Researcher: A histidine near the end of a helix sits in the middle of this site, on a thioredoxin-like fold domain-containing protein from Bacteroidota. The binder is an antibody Fv, numbered sequentially along each chain.

The target is: MTTMTIKVLLESNCSGCKATLNAIREAAAHAESITITVETIEELDEILKYNVWNLPTVIIDGKTVSVGKRLNVKQAAELINAAKKSI

The starting antibody is: VH: QVQLVQSGAEVKKPGASVKLSCKASGFTFTSSAISWVRQAPGQGLEWMGEIDPKNGETNYAQKFQGRVTITADTSTSTAYMELSSLRSEDTAVYYCARNRQYEEKNPDYDYTRTFRSWGQGTLVTVSS VL: DIQMTQSPSSLSASVGDKVTITCHASQGIDDQLAWYQQKPGKAPKPLIYAATVLASGVPSRFSGGGSGADYTLTISSLQPEDFATYYCQQYFDDPLTFGQGTKVEIK

Here is the predicted structure of the unmutated complex.
């Protein structure tokens, strides 16, 4: 079974962050023929290790695919599908 | 390949009970909720309830509360639905269906409660 | 319970026609709306989730739209394999509920 790890960097006072996390979770739940692990990174000290300037940030298998953008479910599905094709 | 294989057709009399099975393969059984949905002849779809096989938690539609019991056996990757006090209006095809297929590291995961994979259906006929 | 009402209950159409089916929820459901296709003797097949997102393997002639309480399924150019019954389903709140179905028949 092919696997994928999605990391979502976010903070609690960011409304676009929660929307993006929920969109990623819903799209991941509908992905076919792949096992997806969704990891949230909310602690400032951990976020700083990624050297990013905007939240939310979405990283798929180590590759940053979205920075500072409020994603809907369709956009999340497109990012996941694009990453699947690169595997 | 994801598969949900259901037990065979049943004929029951009013007042009896029926217990249907749904054997899963092709996915991690404990990573998905399993629902039961029924369809009376020529009618639409009706959600009965679901189970989370990881912890055994169930959620039933109020209409069926007290008559339906949904269980899961993780050692055989099989979900069960038992419906008691059968009536003629319980005549239907009963489907099992799964939702969500991703694994989540955080304890606060959300289910997407759409039905991705369906069993073939089991006809239960209740006639007096 | 959230009531889901589809229109029309049935329709007749020819191959190549554009078909639009509507689904009305008794309250807003925040795009938590799925569409399924069912052929006789078969289990329903997922088409769309989140109101607009195509499930894997679904042809691009299918599209979803709407928001709030009012949603649509559109088939831009009917194919012979599209003659079926279509159901909407909300997953905003318990119990999960389906529309009564829309039967699309050959004219």
């Amino acid at each position: 079974m092919t696997t994928m790890t999605i990391k979502v960097l976010l903070e609690s006072n960011c409304s676009g962050c929660k929307a993006t996390l929920n969109a990623i979770r819903e799209a991941a739940a509908h992905a076919e023929s792949i096992t997806i692990t969704v990891e949230t990174i909310e602690e400032l000290d951990e976020i700083l290790k990624y050297n990013v300037w905007n939240l939310p940030t979405v990283i798929i298998d180590g590759k940053t695919v979205s920075v500072g953008k409020r994603l809907n479910v369709k956009q999340a599905a497109e990012l996941i599908n694009a990453a699947k094709k690169s595997i | 390949q994801v598969q949900l294989v259901q037990s065979g057709a049943e004929v029951k009399k009013p007042g009896a009970s029926v217990k249907l099975s749904c054997k899963a393969s092709g996915f991690t059984f404990t990573s998905s909720a399993i629902s039961w949905v029924r369809q009376a002849p020529g009618q639409g779809l009706e959600w009965m309830g679901e189970i989370d096989p990881k912890n055994g938690e169930t959620n039933y539609a109020q209409k069926f509360q007290g008559r339906v019991t949904i269980t899961a056996d993780t050692s055989t990757s099989t979900a069960y639905m038992e419906l008691s006090s059968l009536r003629s209006e319980d005549t239907a095809v009963y489907y099992c269906a799964r939702n969500r297929q991703y694994e989540e590291k955080n304890p606060d995961y959300d289910y997407t409660r759409t039905f991705r994979s369906w069993g073939q259906g089991t006809l239960v006929t209740v006639s007096s | 319970d959230i009531q889901m009402t589809q229109s029309p209950s049935s329709l007749s159409a020819s191959v190549g026609d554009k078909v639009t089916i509507t689904c009305h929820a008794s309250q807003g459901i925040d795009d938590q709306l799925a569409w399924y296709q069912q052929k006789p003797g078969k289990a329903p097949k997922p088409l769309i989730y989140a109101a607009t997102v195509l499930a894997s393997g679904v042809p691009s002639r299918f599209s979803g739209g709407g928001s709030g309480a009012d949603y649509t399924l559109t088939i831009s150019s009917l194919q012979p394999e599209d003659f079926a019954t279509y159901y909407c389903q909300q997953y905003f709140d318990d119990p999960l509920t389906f529309g009564q179905g829309t039967k699309v028949e050959i004219k």

What surrounds that histidine, H30?

Modeller: The target's R25, E26 and A29 share its helix, E32 lies in the following loop, and a strand runs on through T40. V73 and K74 belong to another helix. All structures and outcomes here are computed, so real binding may differ. Each mutant is compared with the parent, the best design so far.

Researcher: Estimate whether light-chain A50→S improves, impairs or maintains binding.

Modeller: It is predicted to impair it. This CDR-L2 alanine rests against the target's V73. The mutant's pose is uncertain, but a polar hydroxyl may suit that hydrophobic neighbour poorly.

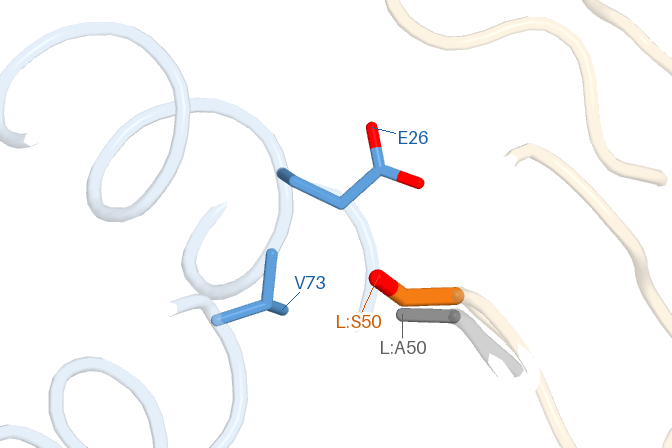
Light-chain A50→S near target E26 and V73, with the old side chain gray, the new one orange and target residues blue. In every panel, a dashed line is a polar contact in that particular model; the discussion ignores those that don't recur across predictions.

Researcher: What does heavy-chain R116→G do to affinity?

Modeller: Predicted affinity barely moves. This CDR-H3 arginine contacts the target's H30 and forms a salt bridge with E32. Glycine does neither, but heavy-chain R100 takes over both roles, which may cushion the loss. Heavy-chain N106 also loses its hydrogen bond to target T40.

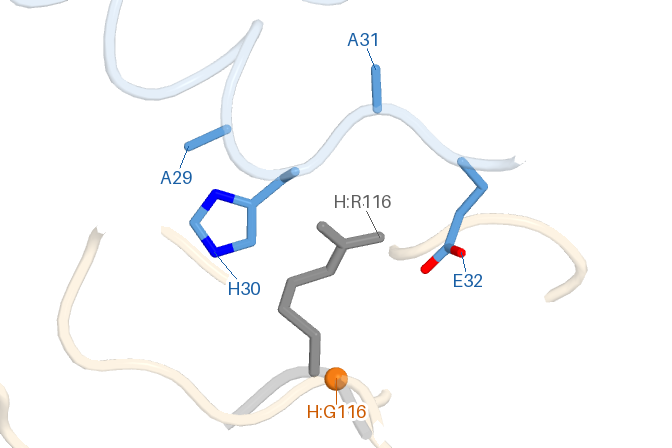
Heavy-chain R116→G beside target A29, H30, A31 and E32.

Researcher: Give me a call on heavy-chain D108→P: keep, cut or indifferent?

Modeller: Indifferent; modelled binding is flat, so the parent stays. This CDR-H3 aspartate only grazes the target's R25 and proline makes no lasting contact, so little seems at stake.

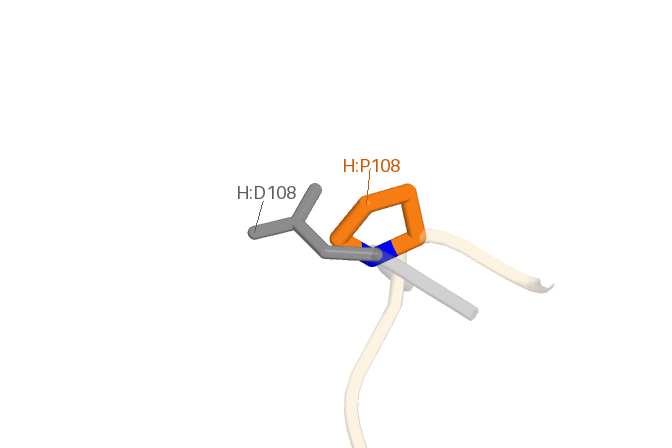
Heavy-chain D108→P, with no target residue near enough to draw.

Researcher: Does light-chain Y49→G bind more tightly than the parent?

Modeller: No, less tightly in the prediction. This framework tyrosine lies against the target's E26, H30 and V73, spanning both helices. The mutant cannot be placed reliably, but removing the ring probably leaves a gap.

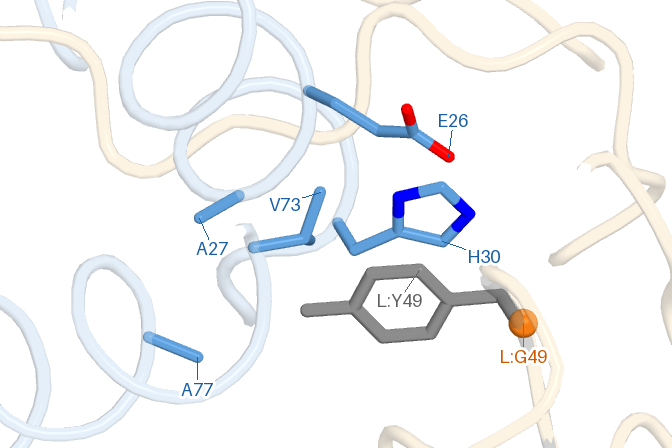
Light-chain Y49→G laid onto the parent's pose, near target E26, H30 and V73.

Researcher: Would light-chain Y91→F hurt the binder's grip?

Modeller: Yes, it is expected to weaken binding. This CDR-L3 tyrosine touches the target's E26 and hydrogen-bonds to it. No dependable pose emerges, but phenylalanine lacks only the hydroxyl, which points to that bond.

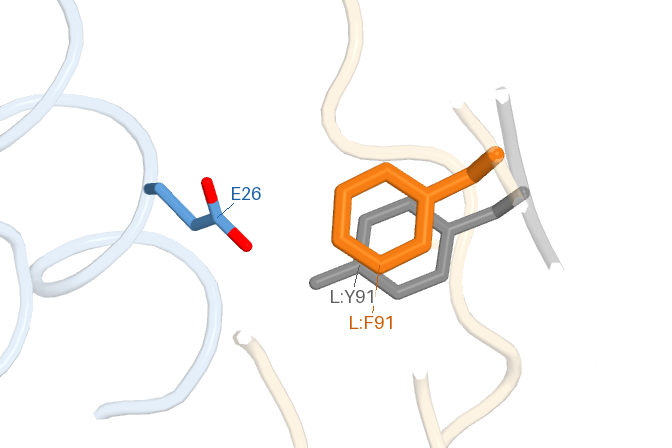
Light-chain Y91→F beside target E26.

Researcher: Should heavy-chain T112→P/T114→H with light-chain A50→Q be considered a gain-of-binding mutant?

Modeller: No, it loses predicted binding. In the parent, both CDR-H3 threonines meet the target's H30, T114 through a hydrogen bond, and light-chain A50 meets target V73. Larger side chains might crowd these spots, but the pose is unresolved and no single edit can be blamed.

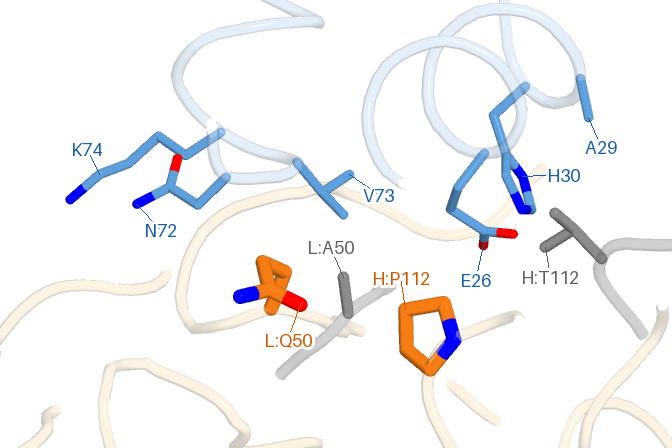
Light-chain A50→Q and heavy-chain T112→P near target E26, H30 and V73.

Researcher: Does heavy-chain N106→F with light-chain S56→A improve, impair or maintain binding?

Modeller: It likely maintains it, by prediction. In the parent, the CDR-H3 asparagine hydrogen-bonds to the target's T40 and the CDR-L2 serine touches target E32. Neither contact looks essential, though the mutant's placement is doubtful. The parent stays.

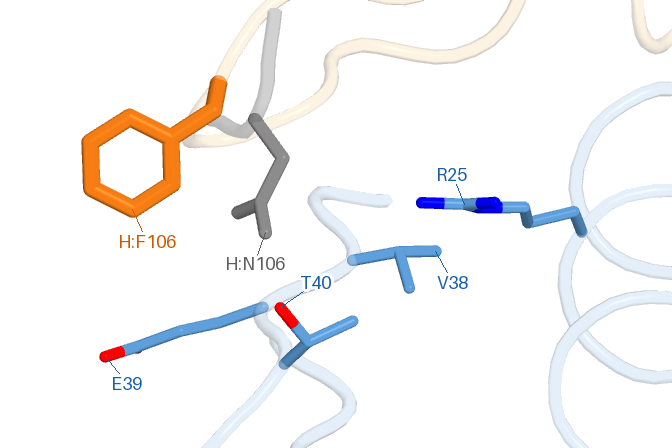
Heavy-chain N106→F near target R25, V38, E39 and T40.

Researcher: What do heavy-chain R100→W/E103→V and light-chain Y49→K together do to affinity?

Modeller: They reduce computed affinity. In the parent's CDR-H3, R100 touches the target's A29, and E103 pairs backbone to backbone with target I36 and V38. Losing the light-chain Y49 ring again is a plausible cause, but the edits are confounded and the pose is unclear.

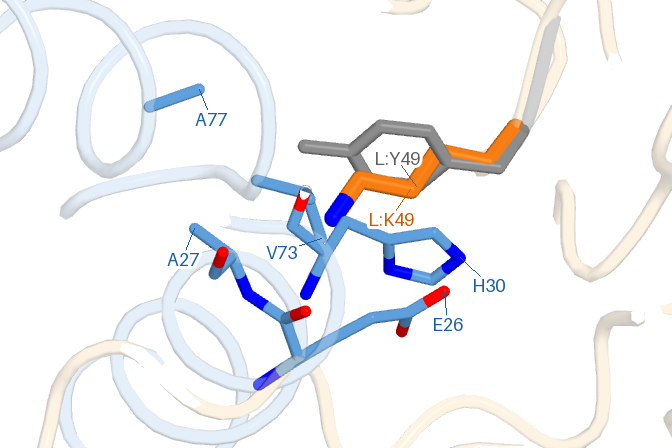
Light-chain Y49→K laid onto the parent's pose, near target E26, H30 and V73.

Researcher: Keep, cut or indifferent on heavy-chain T112→P alone?

Modeller: Keep; predicted binding improves, and this becomes the parent. Threonine touches only the target's H30, whereas proline nestles against E26, A29 and H30. Its ring probably fits the helix surface and may stiffen CDR-H3. That suggests the earlier loss involved heavy-chain T114→H, light-chain A50→Q or both.

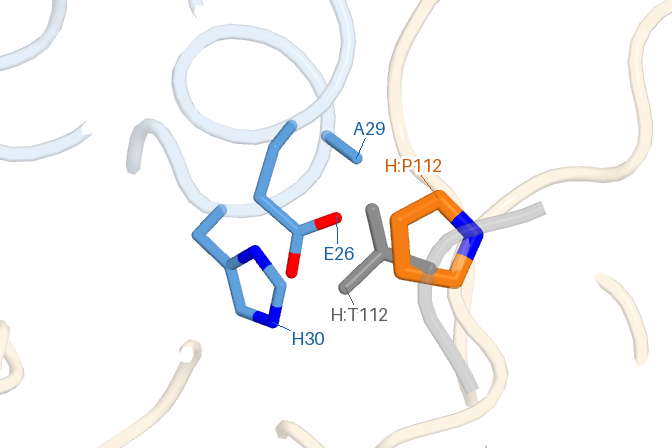
Heavy-chain T112→P beside target E26, A29 and H30.

Researcher: Does light-chain Y49→S/V53→F bind more tightly than this parent?

Modeller: No, far less tightly in the model. Serine removes the ring covering the target's E26 and H30, while phenylalanine adds bulk where the CDR-L2 valine meets target V73 and K74. Without a trustworthy pose, either or both could be responsible.

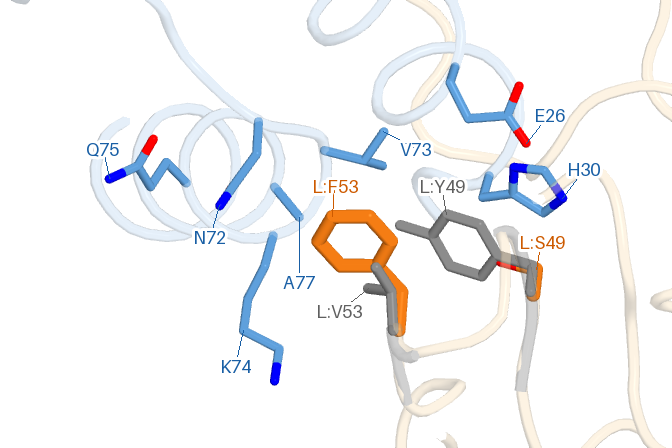
Light-chain Y49→S/V53→F laid onto the parent's pose, near target E26, H30, V73 and K74.

Researcher: Would heavy-chain K105→D hurt the grip?

Modeller: No, binding is predicted to hold steady, and the parent stays. This CDR-H3 lysine lies along the target's T37 and E39, with a salt bridge to E39 and a backbone bond to V38. Aspartate trades these for a hydrogen bond to the backbone of target T40, so the positive charge seems dispensable.

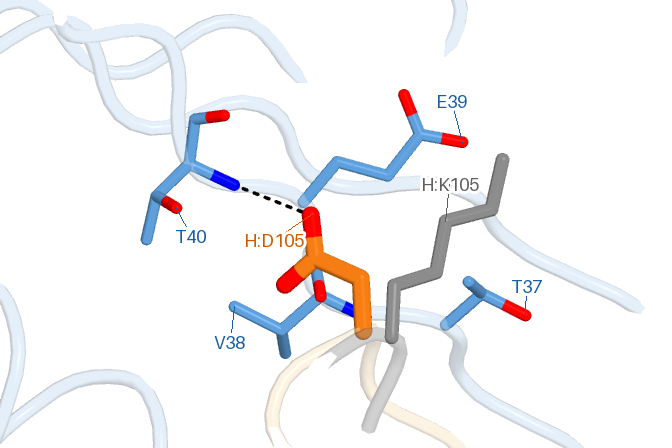
Heavy-chain K105→D beside target T37, V38, E39 and T40.

Researcher: Is heavy-chain K105→R with light-chain Y49→L a gain-of-binding mutant?

Modeller: No, the predicted loss is large. Arginine preserves the charge facing the target's E39, whereas leucine replaces the flat ring against target E26 and H30. Earlier results make the leucine the likelier cause, though it is not isolated and the pose is unreliable.

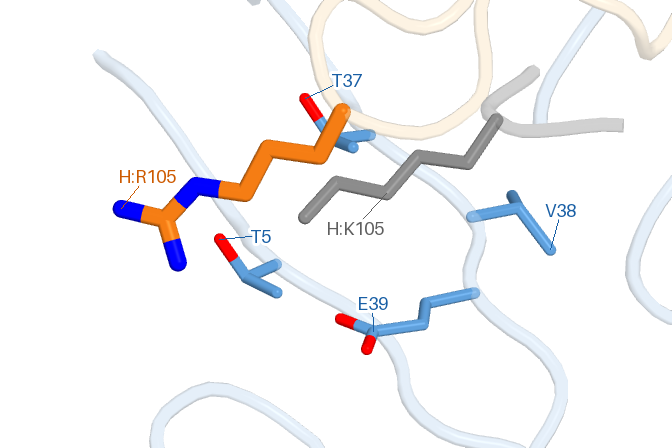
Heavy-chain K105→R laid onto the parent's pose, near target T37, V38 and E39.

Researcher: Estimate the effect of light-chain Y91→F on the present parent.

Modeller: It is expected to impair binding severely. Again the hydroxyl that bonds to the target's E26 is gone, and the pose is undetermined. A loss in both backgrounds strengthens the inference that this acid needs a hydrogen-bond donor.

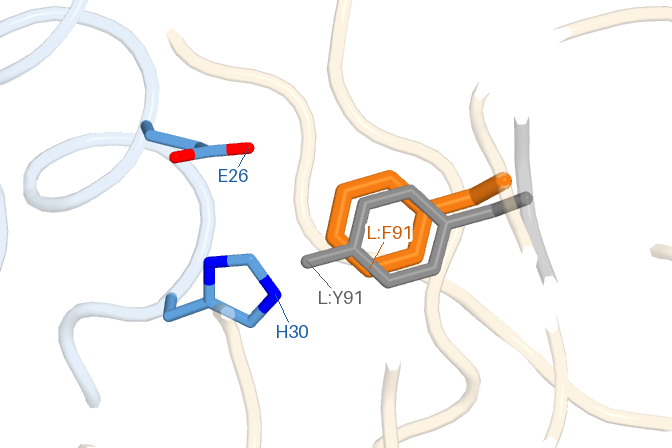
Light-chain Y91→F near target E26 and H30.

Researcher: What does heavy-chain R100→A/K105→I with light-chain T52→S do to affinity?

Modeller: It raises predicted affinity, and all three edits carry forward. Heavy-chain R100 has no stable contact in the parent, while the small alanine tucks against the target's A29 and H30. Isoleucine still touches target T37 and E39, without the salt bridge or backbone bond. The CDR-L2 edit gives up a faint contact with target K74, and heavy-chain Y102 leaves target I36. A closer nonpolar fit may explain the gain, but credit cannot be divided.

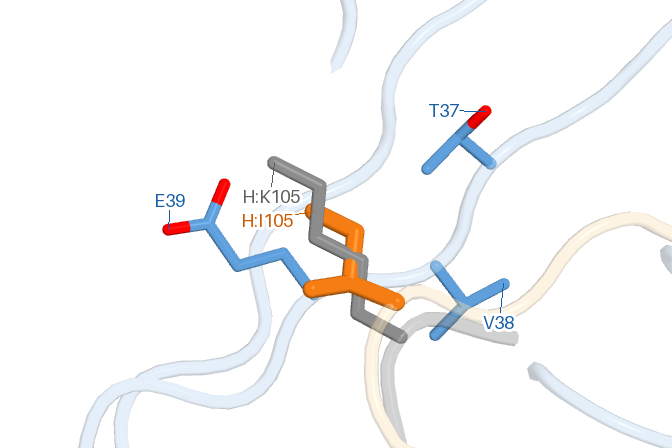
Heavy-chain K105→I beside target T37, V38 and E39.

Researcher: Your call on heavy-chain I105→G/R116→A with light-chain D94→L?

Modeller: Cut; modelled binding worsens. Glycine gives up the target's T37 and E39, and alanine loses target H30 and the E32 salt bridge. Light-chain position 94, in CDR-L3, stays clear of the target, while light-chain Y91 fits less closely against target E26. With heavy-chain R100 gone, perhaps nothing can stand in for R116, though the edits are not separated.

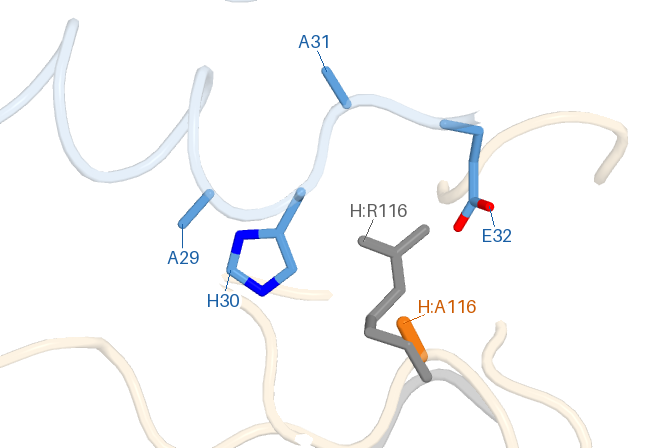
Heavy-chain R116→A beside target A29, H30, A31 and E32.

Researcher: Does heavy-chain Y102→F/E103→Y bind more tightly than the parent?

Modeller: Yes, more tightly by prediction, making it the new parent. Before, heavy-chain Y102 hydrogen-bonds to the target's R25 and covers A28, A29 and V38, while heavy-chain E103 pairs with the target strand. Now F102 only brushes target I36, and Y103 occupies the patch of target R25, A29 and V38. Heavy-chain Q101 gains hydrogen bonds to the backbone of target A28 and I34. CDR-H3 seems to rearrange while keeping a ring on that patch, and the gain belongs to the pair.

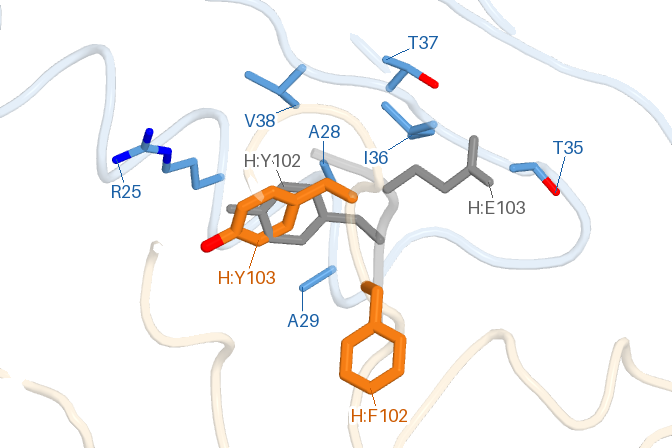
Heavy-chain Y102→F/E103→Y near target R25, A29, I36 and V38.

Researcher: Would heavy-chain Y103→D/N106→T/Y109→F hurt the grip?

Modeller: Yes, predicted binding weakens greatly. In the parent's CDR-H3, Y103 covers that patch, Y109 leans on the target's R25, and N106 skims target E39 and T40. A charged aspartate facing target A29 and V38 is my main suspect, but the edits come together and yield no firm pose.

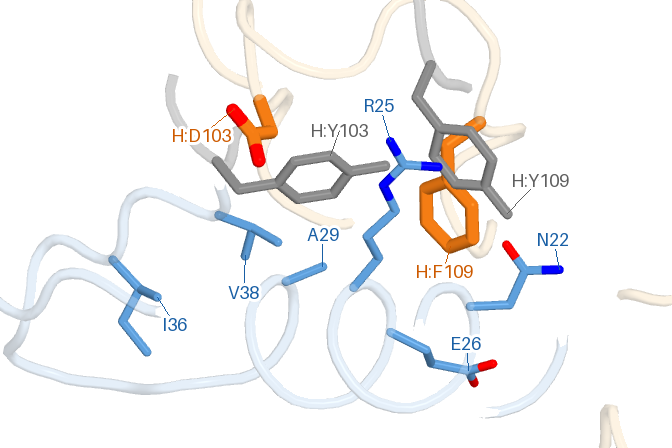
Heavy-chain Y103→D/Y109→F near target R25, A29 and V38.

Researcher: Should heavy-chain F102→L be considered a gain-of-binding mutant?

Modeller: No, it loses binding in the model. Phenylalanine hardly reaches the target's I36, whereas leucine settles against target R25, A29 and V38, and heavy-chain R116 gains a bond to the backbone of target H30. These added contacts do not explain the loss, although leucine may compete with heavy-chain Y103 for the patch.

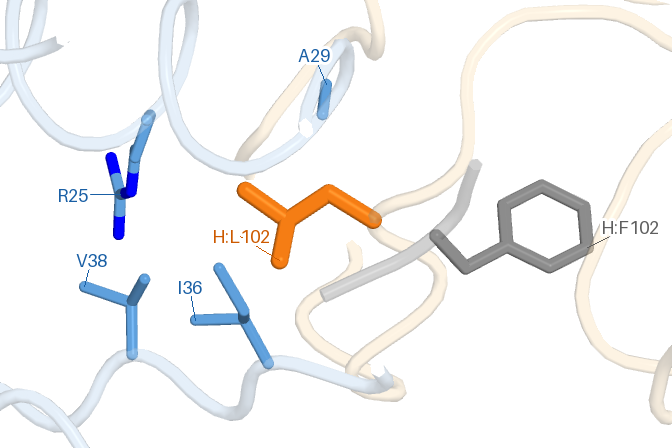
Heavy-chain F102→L near target R25, A29, I36 and V38.

Researcher: Which design is best overall?

Modeller: The one with heavy-chain R100→A/Y102→F/E103→Y/K105→I/T112→P and light-chain T52→S. It is predicted to bind far better than the start, with moderate confidence in the interface.

Its sequence is: VH: QVQLVQSGAEVKKPGASVKLSCKASGFTFTSSAISWVRQAPGQGLEWMGEIDPKNGETNYAQKFQGRVTITADTSTSTAYMELSSLRSEDTAVYYCARNAQFYEINPDYDYPRTFRSWGQGTLVTVSS VL: DIQMTQSPSSLSASVGDKVTITCHASQGIDDQLAWYQQKPGKAPKPLIYAASVLASGVPSRFSGGGSGADYTLTISSLQPEDFATYYCQQYFDDPLTFGQGTKVEIK

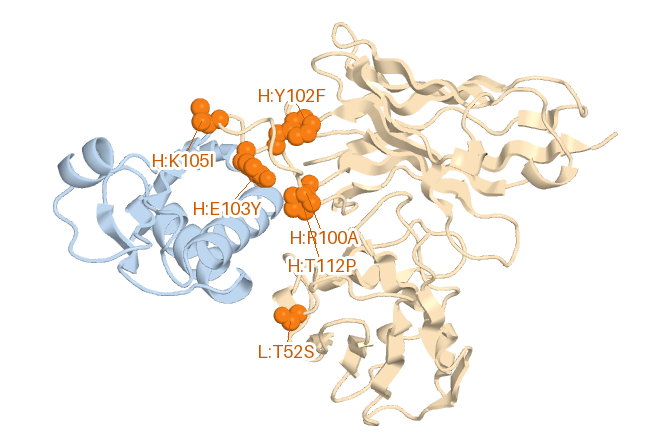
The final complex, with the target pale blue, the binder pale orange and side chains that differ from the start as orange spheres.

Researcher: What does this target want from a binder?

Modeller: The predictions favor close coverage of the target's E26, A29 and H30. On the light chain, that means the Y49 ring against target E26 and H30, and the Y91 hydroxyl bonded to E26, with compact, nonpolar A50 and V53 against target V73.

On the heavy chain, they favor proline at 112 and, less certainly, alanine at 100 against the helix, with T114 hydrogen-bonded to target H30. They also favor an arginine reaching target E32, Q101 bonded to the target's backbone, and an aromatic ring over target R25, A29 and V38, supplied by Y103 alongside F102. Positions 105, 106 and 108 look more tolerant.

The predictions argue against replacing either of those light-chain tyrosines, putting a polar side chain at light-chain 50, or using leucine at heavy-chain 102 beside Y103, and more tentatively against an acid at heavy-chain 103 when that position covers the patch.